# Editing a minibinder against a PIN domain protein

An arginine, with its long nonpolar stem and charged tip, juts from a helix of our target, a PIN domain-containing protein from Pseudomonadota. Nearby lie hydrophobic side chains and a positively charged loop.

Target: MASNPPVAVYDACVLYPFHLRNILIQCAFDGLVEARWTDDIHDEWMRNLAANTPGLSIERLEATRDRMNAVLPEAVVEDHRPFIADLTLPDPDDRHVLAAAIAGKASVIVTWNLKDFPAINLLAHGVTSKSPDDFLTDLHTAFPEALISSVRSARHNLRKTVPSVEAFVDALEQGGLKKFSGVLRRNIAGLK

Starting 64-residue minibinder: KLKNLTTRELIKYYSFEQIFSFSDEDDLSEESKEILKILKERREEVLEELKNPRAKAYFKKLLA

Modelled complex:
Amino acid sequence: MASNPPVAVYDACVLYPFHLRNILIQCAFDGLVEARWTDDIHDEWMRNLAANTPGLSIERLEATRDRMNAVLPEAVVEDHRPFIADLTLPDPDDRHVLAAAIAGKASVIVTWNLKDFPAINLLAHGVTSKSPDDFLTDLHTAFPEALISSVRSARHNLRKTVPSVEAFVDALEQGGLKKFSGVLRRNIAGLK
Amino acid sequence: KLKNLTTRELIKYYSFEQIFSFSDEDDLSEESKEILKILKERREEVLEELKNPRAKAYFKKLLA
């Protein structure tokens, strides 16, 4: 066994895209990361997804949230809000994410919005931010065989239409996982 | 067999498969249908295993 898994808050923006959420949850399910999230994080990705996806009901999204919390009960952080008032970030509306990291004892915030989480604001709390591309690439470095196995499992989660390995990796690259897709292309045999 | 799995494992497998389905909640796999049947038989144990109140409420309604 390599190092201990990182404890990481998943920001709403990395839970919004389907394929990225799939991989991130699978990695947490497999024990490669101790994921953390809050009702505020859930509300944000759910609200945005409902607003941008015609025909997708809030009831279906609430069921997905409740299943995520049932699968990963240790991910749920419930007492983050008291930390918010004392935090300073470029966008005050992002403070709940840093509060989640503090309350959940996470060392990493996984987010696309790195500019919203400057190192100067996070360092005092022992927290860093990483893009999901960097986060998954670093996870592969730490757990090379296990990470590839988790990505293979994530591909098979799409049971009605399991995409080809090539289509799956292409979708991840198109979604912004540029470095990580390169890792996956060098490990195609393990993804089948 | 599925009946040899713990209640915690069955909750996870049922819930995990359903996270990734956005098309039709009535379109359960045969495995998921069997898991649901076992979870209904273990309803009280399921509710004891679930700590998150929203997840507990969801399963309480689902397993009614």

All structures and outcomes here are computed predictions, and experiments might disagree. Each candidate is compared with the parent sequence, the best design so far.

## D27N

Binder loop residue D27 only grazes target K160. Would you expect D27N to loosen the modelled hold?

No, it is about unchanged, and the parent sequence stays. N27 hydrogen-bonds to K160 through its backbone, which needs no particular side chain.

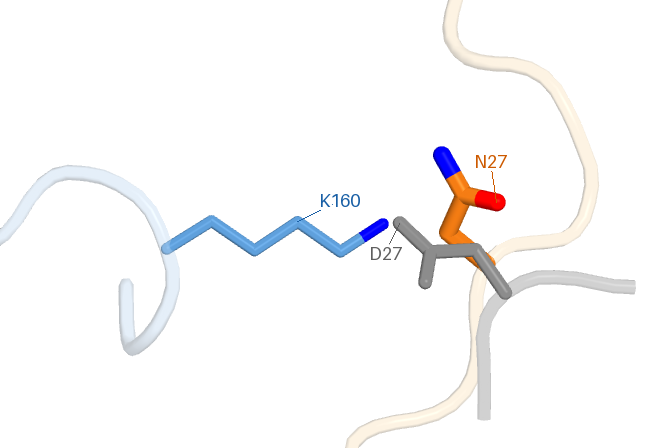
D27N beside target K160, with the old side chain gray, the new one orange and the target blue. These views use one predicted model apiece and draw its polar contacts as dashes; the description keeps to bonds found in a majority of the models.

## F22E

Binder loop residue F22 makes a backbone hydrogen bond to target R60. Would skipping F22E mean missing a better predicted binder?

Yes, predicted binding improves, and the edit is kept. E22 rests against target F18, L158, K160 and T161, hydrogen-bonding to the last two. A carboxylate probably suits this loop because it accepts bonds that phenylalanine cannot.

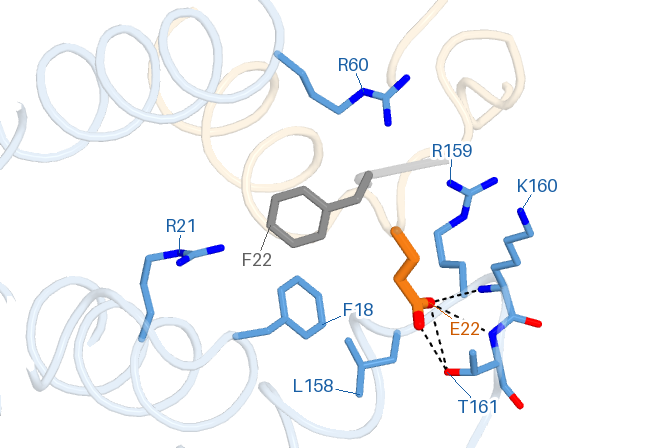
F22E with target F18, R21, R60 and L158 through T161.

## S21N

S21, in the binder's first helix, brushes target F18. What would you anticipate from S21N?

A predicted improvement, which is carried forward. N21 hydrogen-bonds to the backbone of target N157 and R159, plausibly because it reaches farther than serine. Binder E22 also trades some loop contacts for a salt bridge with target R21.

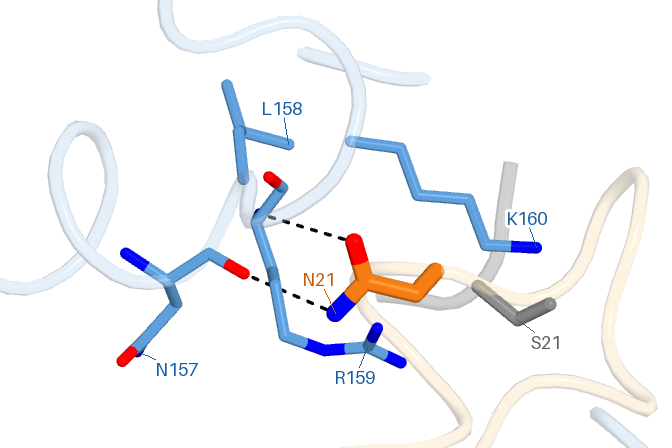
S21N with target N157 through K160.

## E22H

Binder E22 now touches target F18 and pairs with R21. Is E22H predicted to bind worse?

Yes, so glutamate stays. Histidine keeps the F18 contact but loses the salt bridge, suggesting that negative charge helps here.

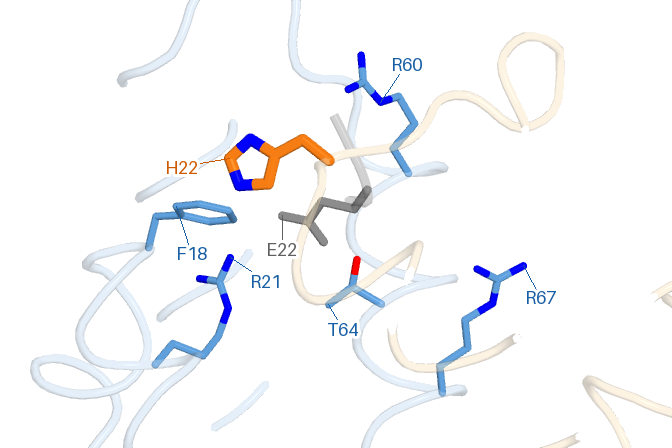
E22H with target F18, R21 and R60.

## A55V

A55, in the binder's third helix, sits against target A70. Should A55V weaken the computed grip?

No, the computed grip tightens, and valine joins the parent sequence. It meets target D66, N69 and A70. Its branched side chain seems to cover this helix better, although binder L50 and N52 lose their contacts there.

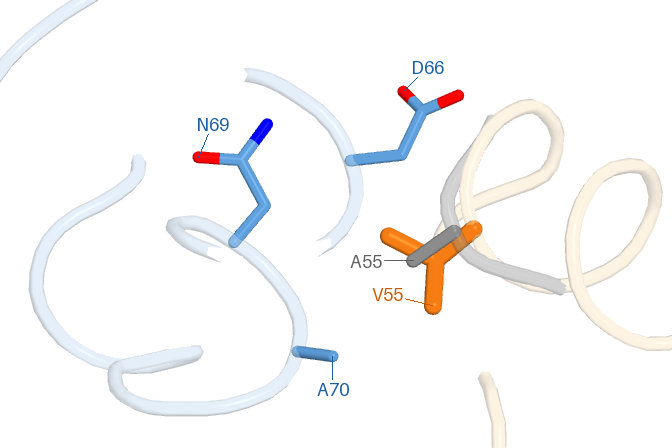
A55V with target D66, N69 and A70.

## I19D

Binder I19, in the first helix, nestles among target I25, R67, M68 and V71. Would dropping I19D cost us a better design?

No, drop it: predicted binding falls sharply. D19 touches target T64 and forms a salt bridge with R67, but leaves I25, M68 and V71. The charge pair apparently cannot repay the lost hydrophobic contact.

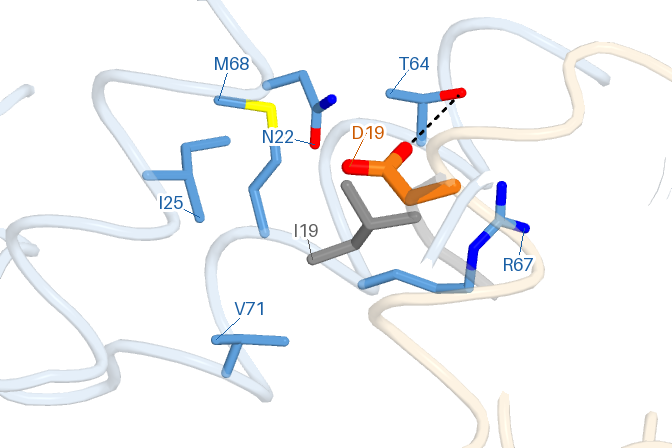
I19D with target I25, T64, R67, M68 and V71.

## S15I

A turn earlier, binder S15 lies against target R67. How might S15I fare?

Predicted binding declines steeply, and serine stays. The variant has no reliable placement on the target, so crowding by the larger side chain is only a guess.

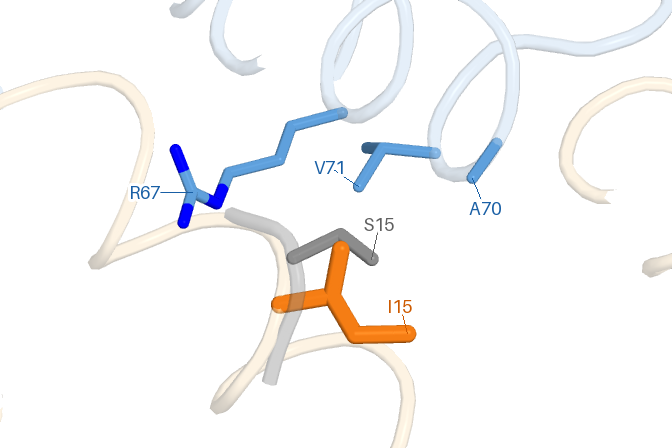
S15I with target R67, A70 and V71.

## Q18K, N21S, K37E and V55A

Binder Q18 touches target R67, N21 bonds to the target loop's backbone, and V55 covers target D66, N69 and A70. K37, in the binder's second helix, has no lasting partner. Will Q18K, N21S, K37E and V55A together bind worse in the model?

Yes, far worse, with no dependable bound structure, and none is kept. Undoing two earlier gains may explain this, but no single edit can be blamed.

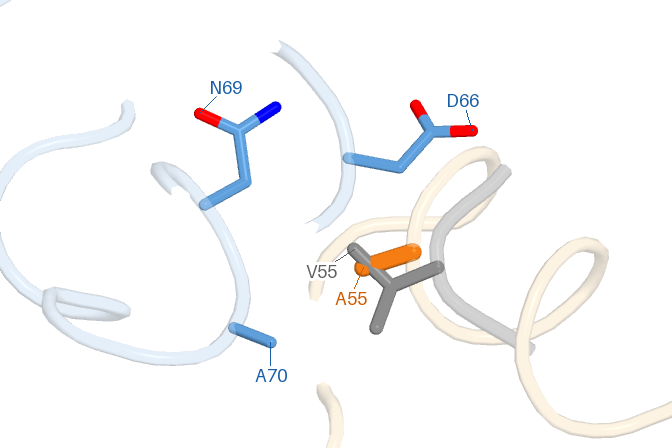
V55A with target D66, N69 and A70.

## L28F

Binder loop residue L28 skims target R159. Would you expect L28F to loosen the predicted hold?

Yes, it loosens, so leucine remains. The ring finds no stable partner. Binder D27 loses its backbone bond to R159 while binder D24 gains a salt bridge with target R60, hinting that the extra bulk rearranges the loop.

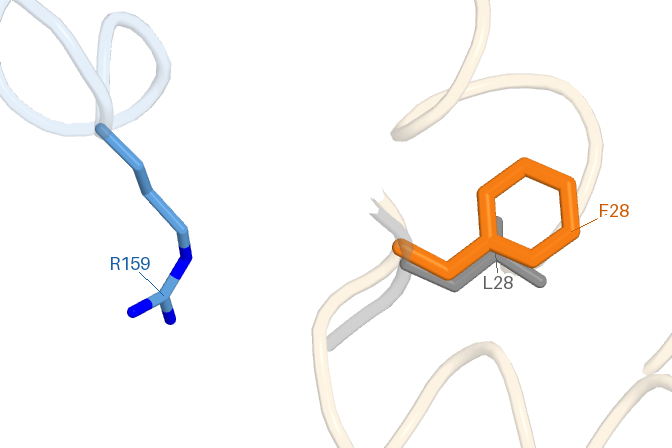
L28F with target R159.

## Y58N

Y58, in the binder's third helix, lies across target A63, D66 and R67 and hydrogen-bonds to that arginine. Would we miss anything by passing over Y58N?

No, computed binding is much weaker, and tyrosine stays. The variant cannot be placed with confidence, but asparagine is presumably too short to replace the ring's broad contact.

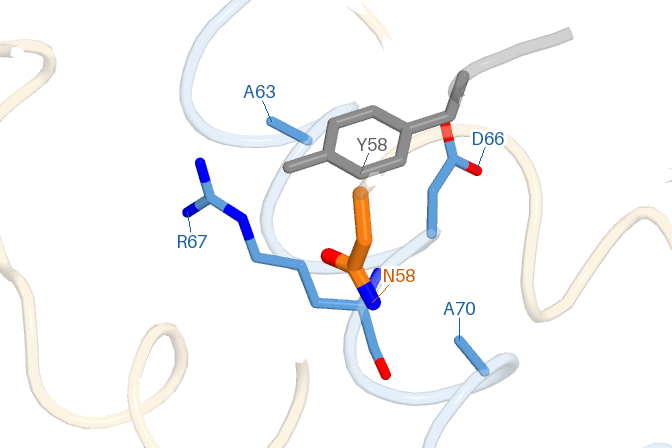
Y58N with target A63, D66, R67 and A70.

## F20Q

F20, in the binder's first helix, leans on target N22 and N157. What do you anticipate from F20Q?

Better predicted binding, and a new parent sequence. Q20 keeps the N157 contact and hydrogen-bonds to target Q26, while binder N21 adds a backbone bond to target K160. This patch is lined with amides, so another amide probably suits it better than an aromatic ring.

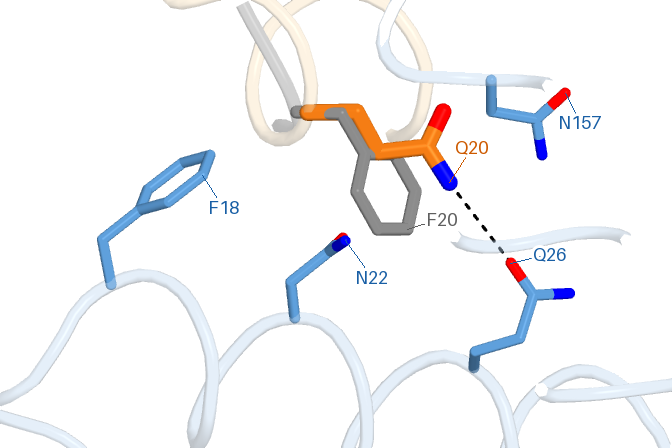
F20Q with target F18, N22, Q26 and N157.

## F16L, E17D, Q18M and R54K

Binder F16 contacts target I25, Q26, F29 and V71, E17 pairs with target R159, and Q18 touches target R67. Binder R54 pairs with target D39 but lies against the target's like-charged R65. Is the candidate with F16L, E17D, Q18M and R54K expected to bind worse?

No, better, and all four carry forward. L16 retains F29 and V71, M18 still meets R67, and both salt bridges survive, with K54 still near R65. Elsewhere, binder K12, Q20 and S23 gain interactions with target P73, N157 and K160, respectively. The first helix may seat better, but the credit belongs to the group.

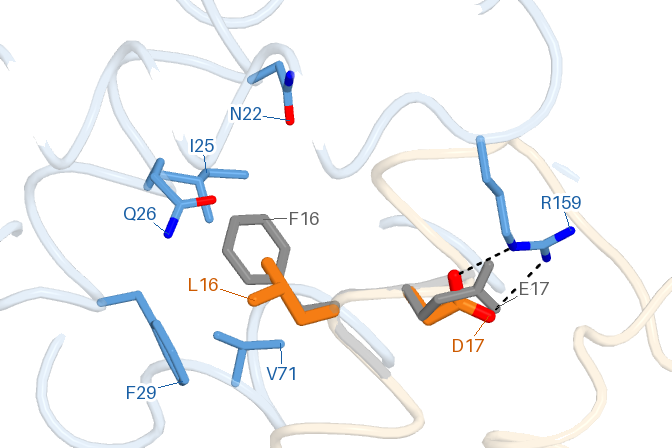
F16L and E17D with target I25, Q26, F29, V71 and R159.

## M18D, N21K, E22L and S29D

Binder M18 touches target R67, N21 bonds to target N157, R159 and K160, E22 meets target F18 and R60, and S29 rests on target R159. Would M18D, N21K, E22L and S29D together slacken the modelled grip?

Yes, greatly, and the parent sequence stands. No trustworthy complex emerges. Putting lysine beside a positive loop is one suspect, though the effects cannot be separated.

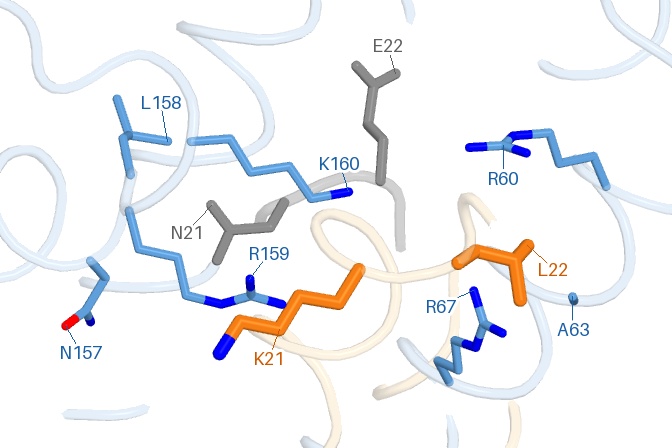
N21K and E22L with target R60, R67 and N157 through K160.

## S29T

Binder loop residue S29 touches target R159. Would leaving out S29T forfeit a better design?

No, predicted binding is about the same, so serine stays. T29 meets target K160 instead, and nearby gains and losses of hydrogen bonds appear to cancel.

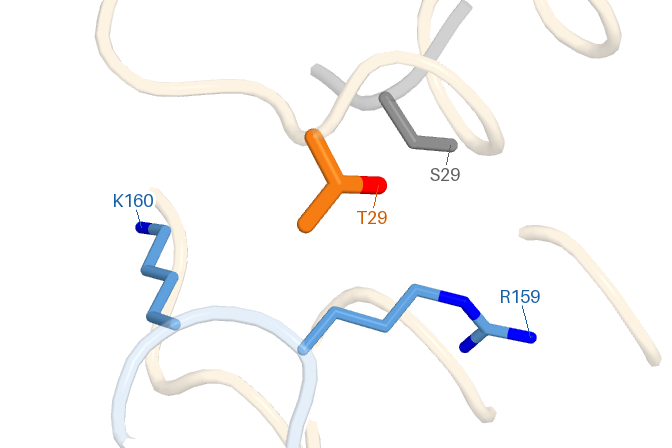
S29T with target R159 and K160.

## N4D

Binder loop residue N4 has no persistent contact with the target. What might N4D do?

Essentially nothing to predicted binding, and it is not kept. D4 finds no partner either, probably being too distant for its charge to matter.

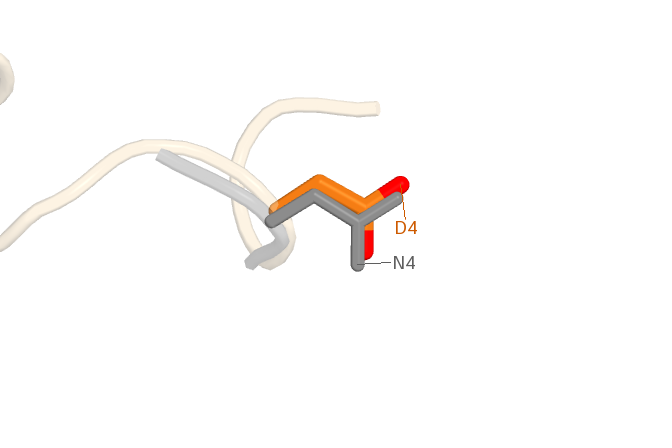
A close view of N4D in the binder.

## L16E

Binder L16 sits against target F29 and V71. Will L16E bind worse in the model?

Yes, much worse, so leucine stays. E16 reaches the same residues, but binder K12 and Y13 lose F29, and K12 also loses target P73. Burying a charge against this nonpolar patch is the likely cost.

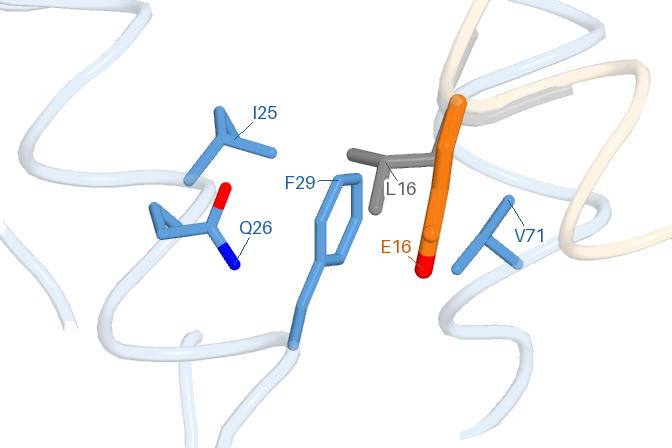
L16E with target I25, Q26, F29 and V71.

## What this target wants

The best design carries F16L, E17D, Q18M, F20Q, S21N, F22E, R54K and A55V. It is predicted to bind far better than the start, with a confidently modelled interface.

Final sequence: KLKNLTTRELIKYYSLDMIQNESDEDDLSEESKEILKILKERREEVLEELKNPKVKAYFKKLLA

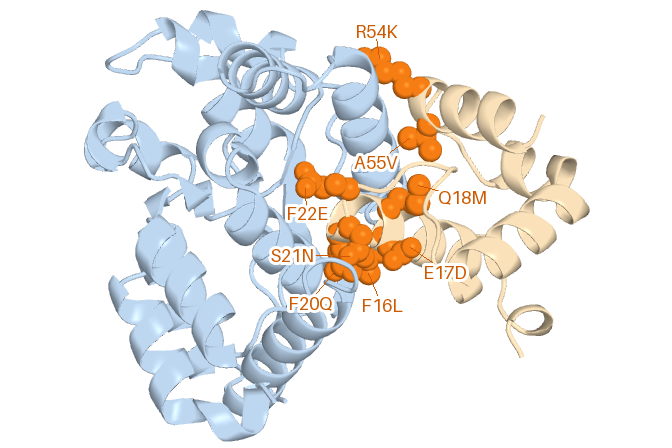
The final complex, with the target pale blue, the binder pale orange and the changed side chains as orange spheres.

The predictions favor hydrophobic side chains at binder positions 16 and 19, facing target I25, F29, M68 and V71. Along the target helix bearing R67, they favor a small serine at 15, valine at 55 and tyrosine at 58.

At the polar edge, they prefer hydrogen bonders: glutamine at 20 for the target's amides, asparagine at 21 for its loop backbone, and glutamate at 22 near its positive charges. Salt bridges from binder positions 17 and 54 accompany these, though neither is tested alone.

The predictions argue against acids at 16 or 19, even when a salt bridge forms, against added bulk at 15 or 28, and against a short side chain at 58.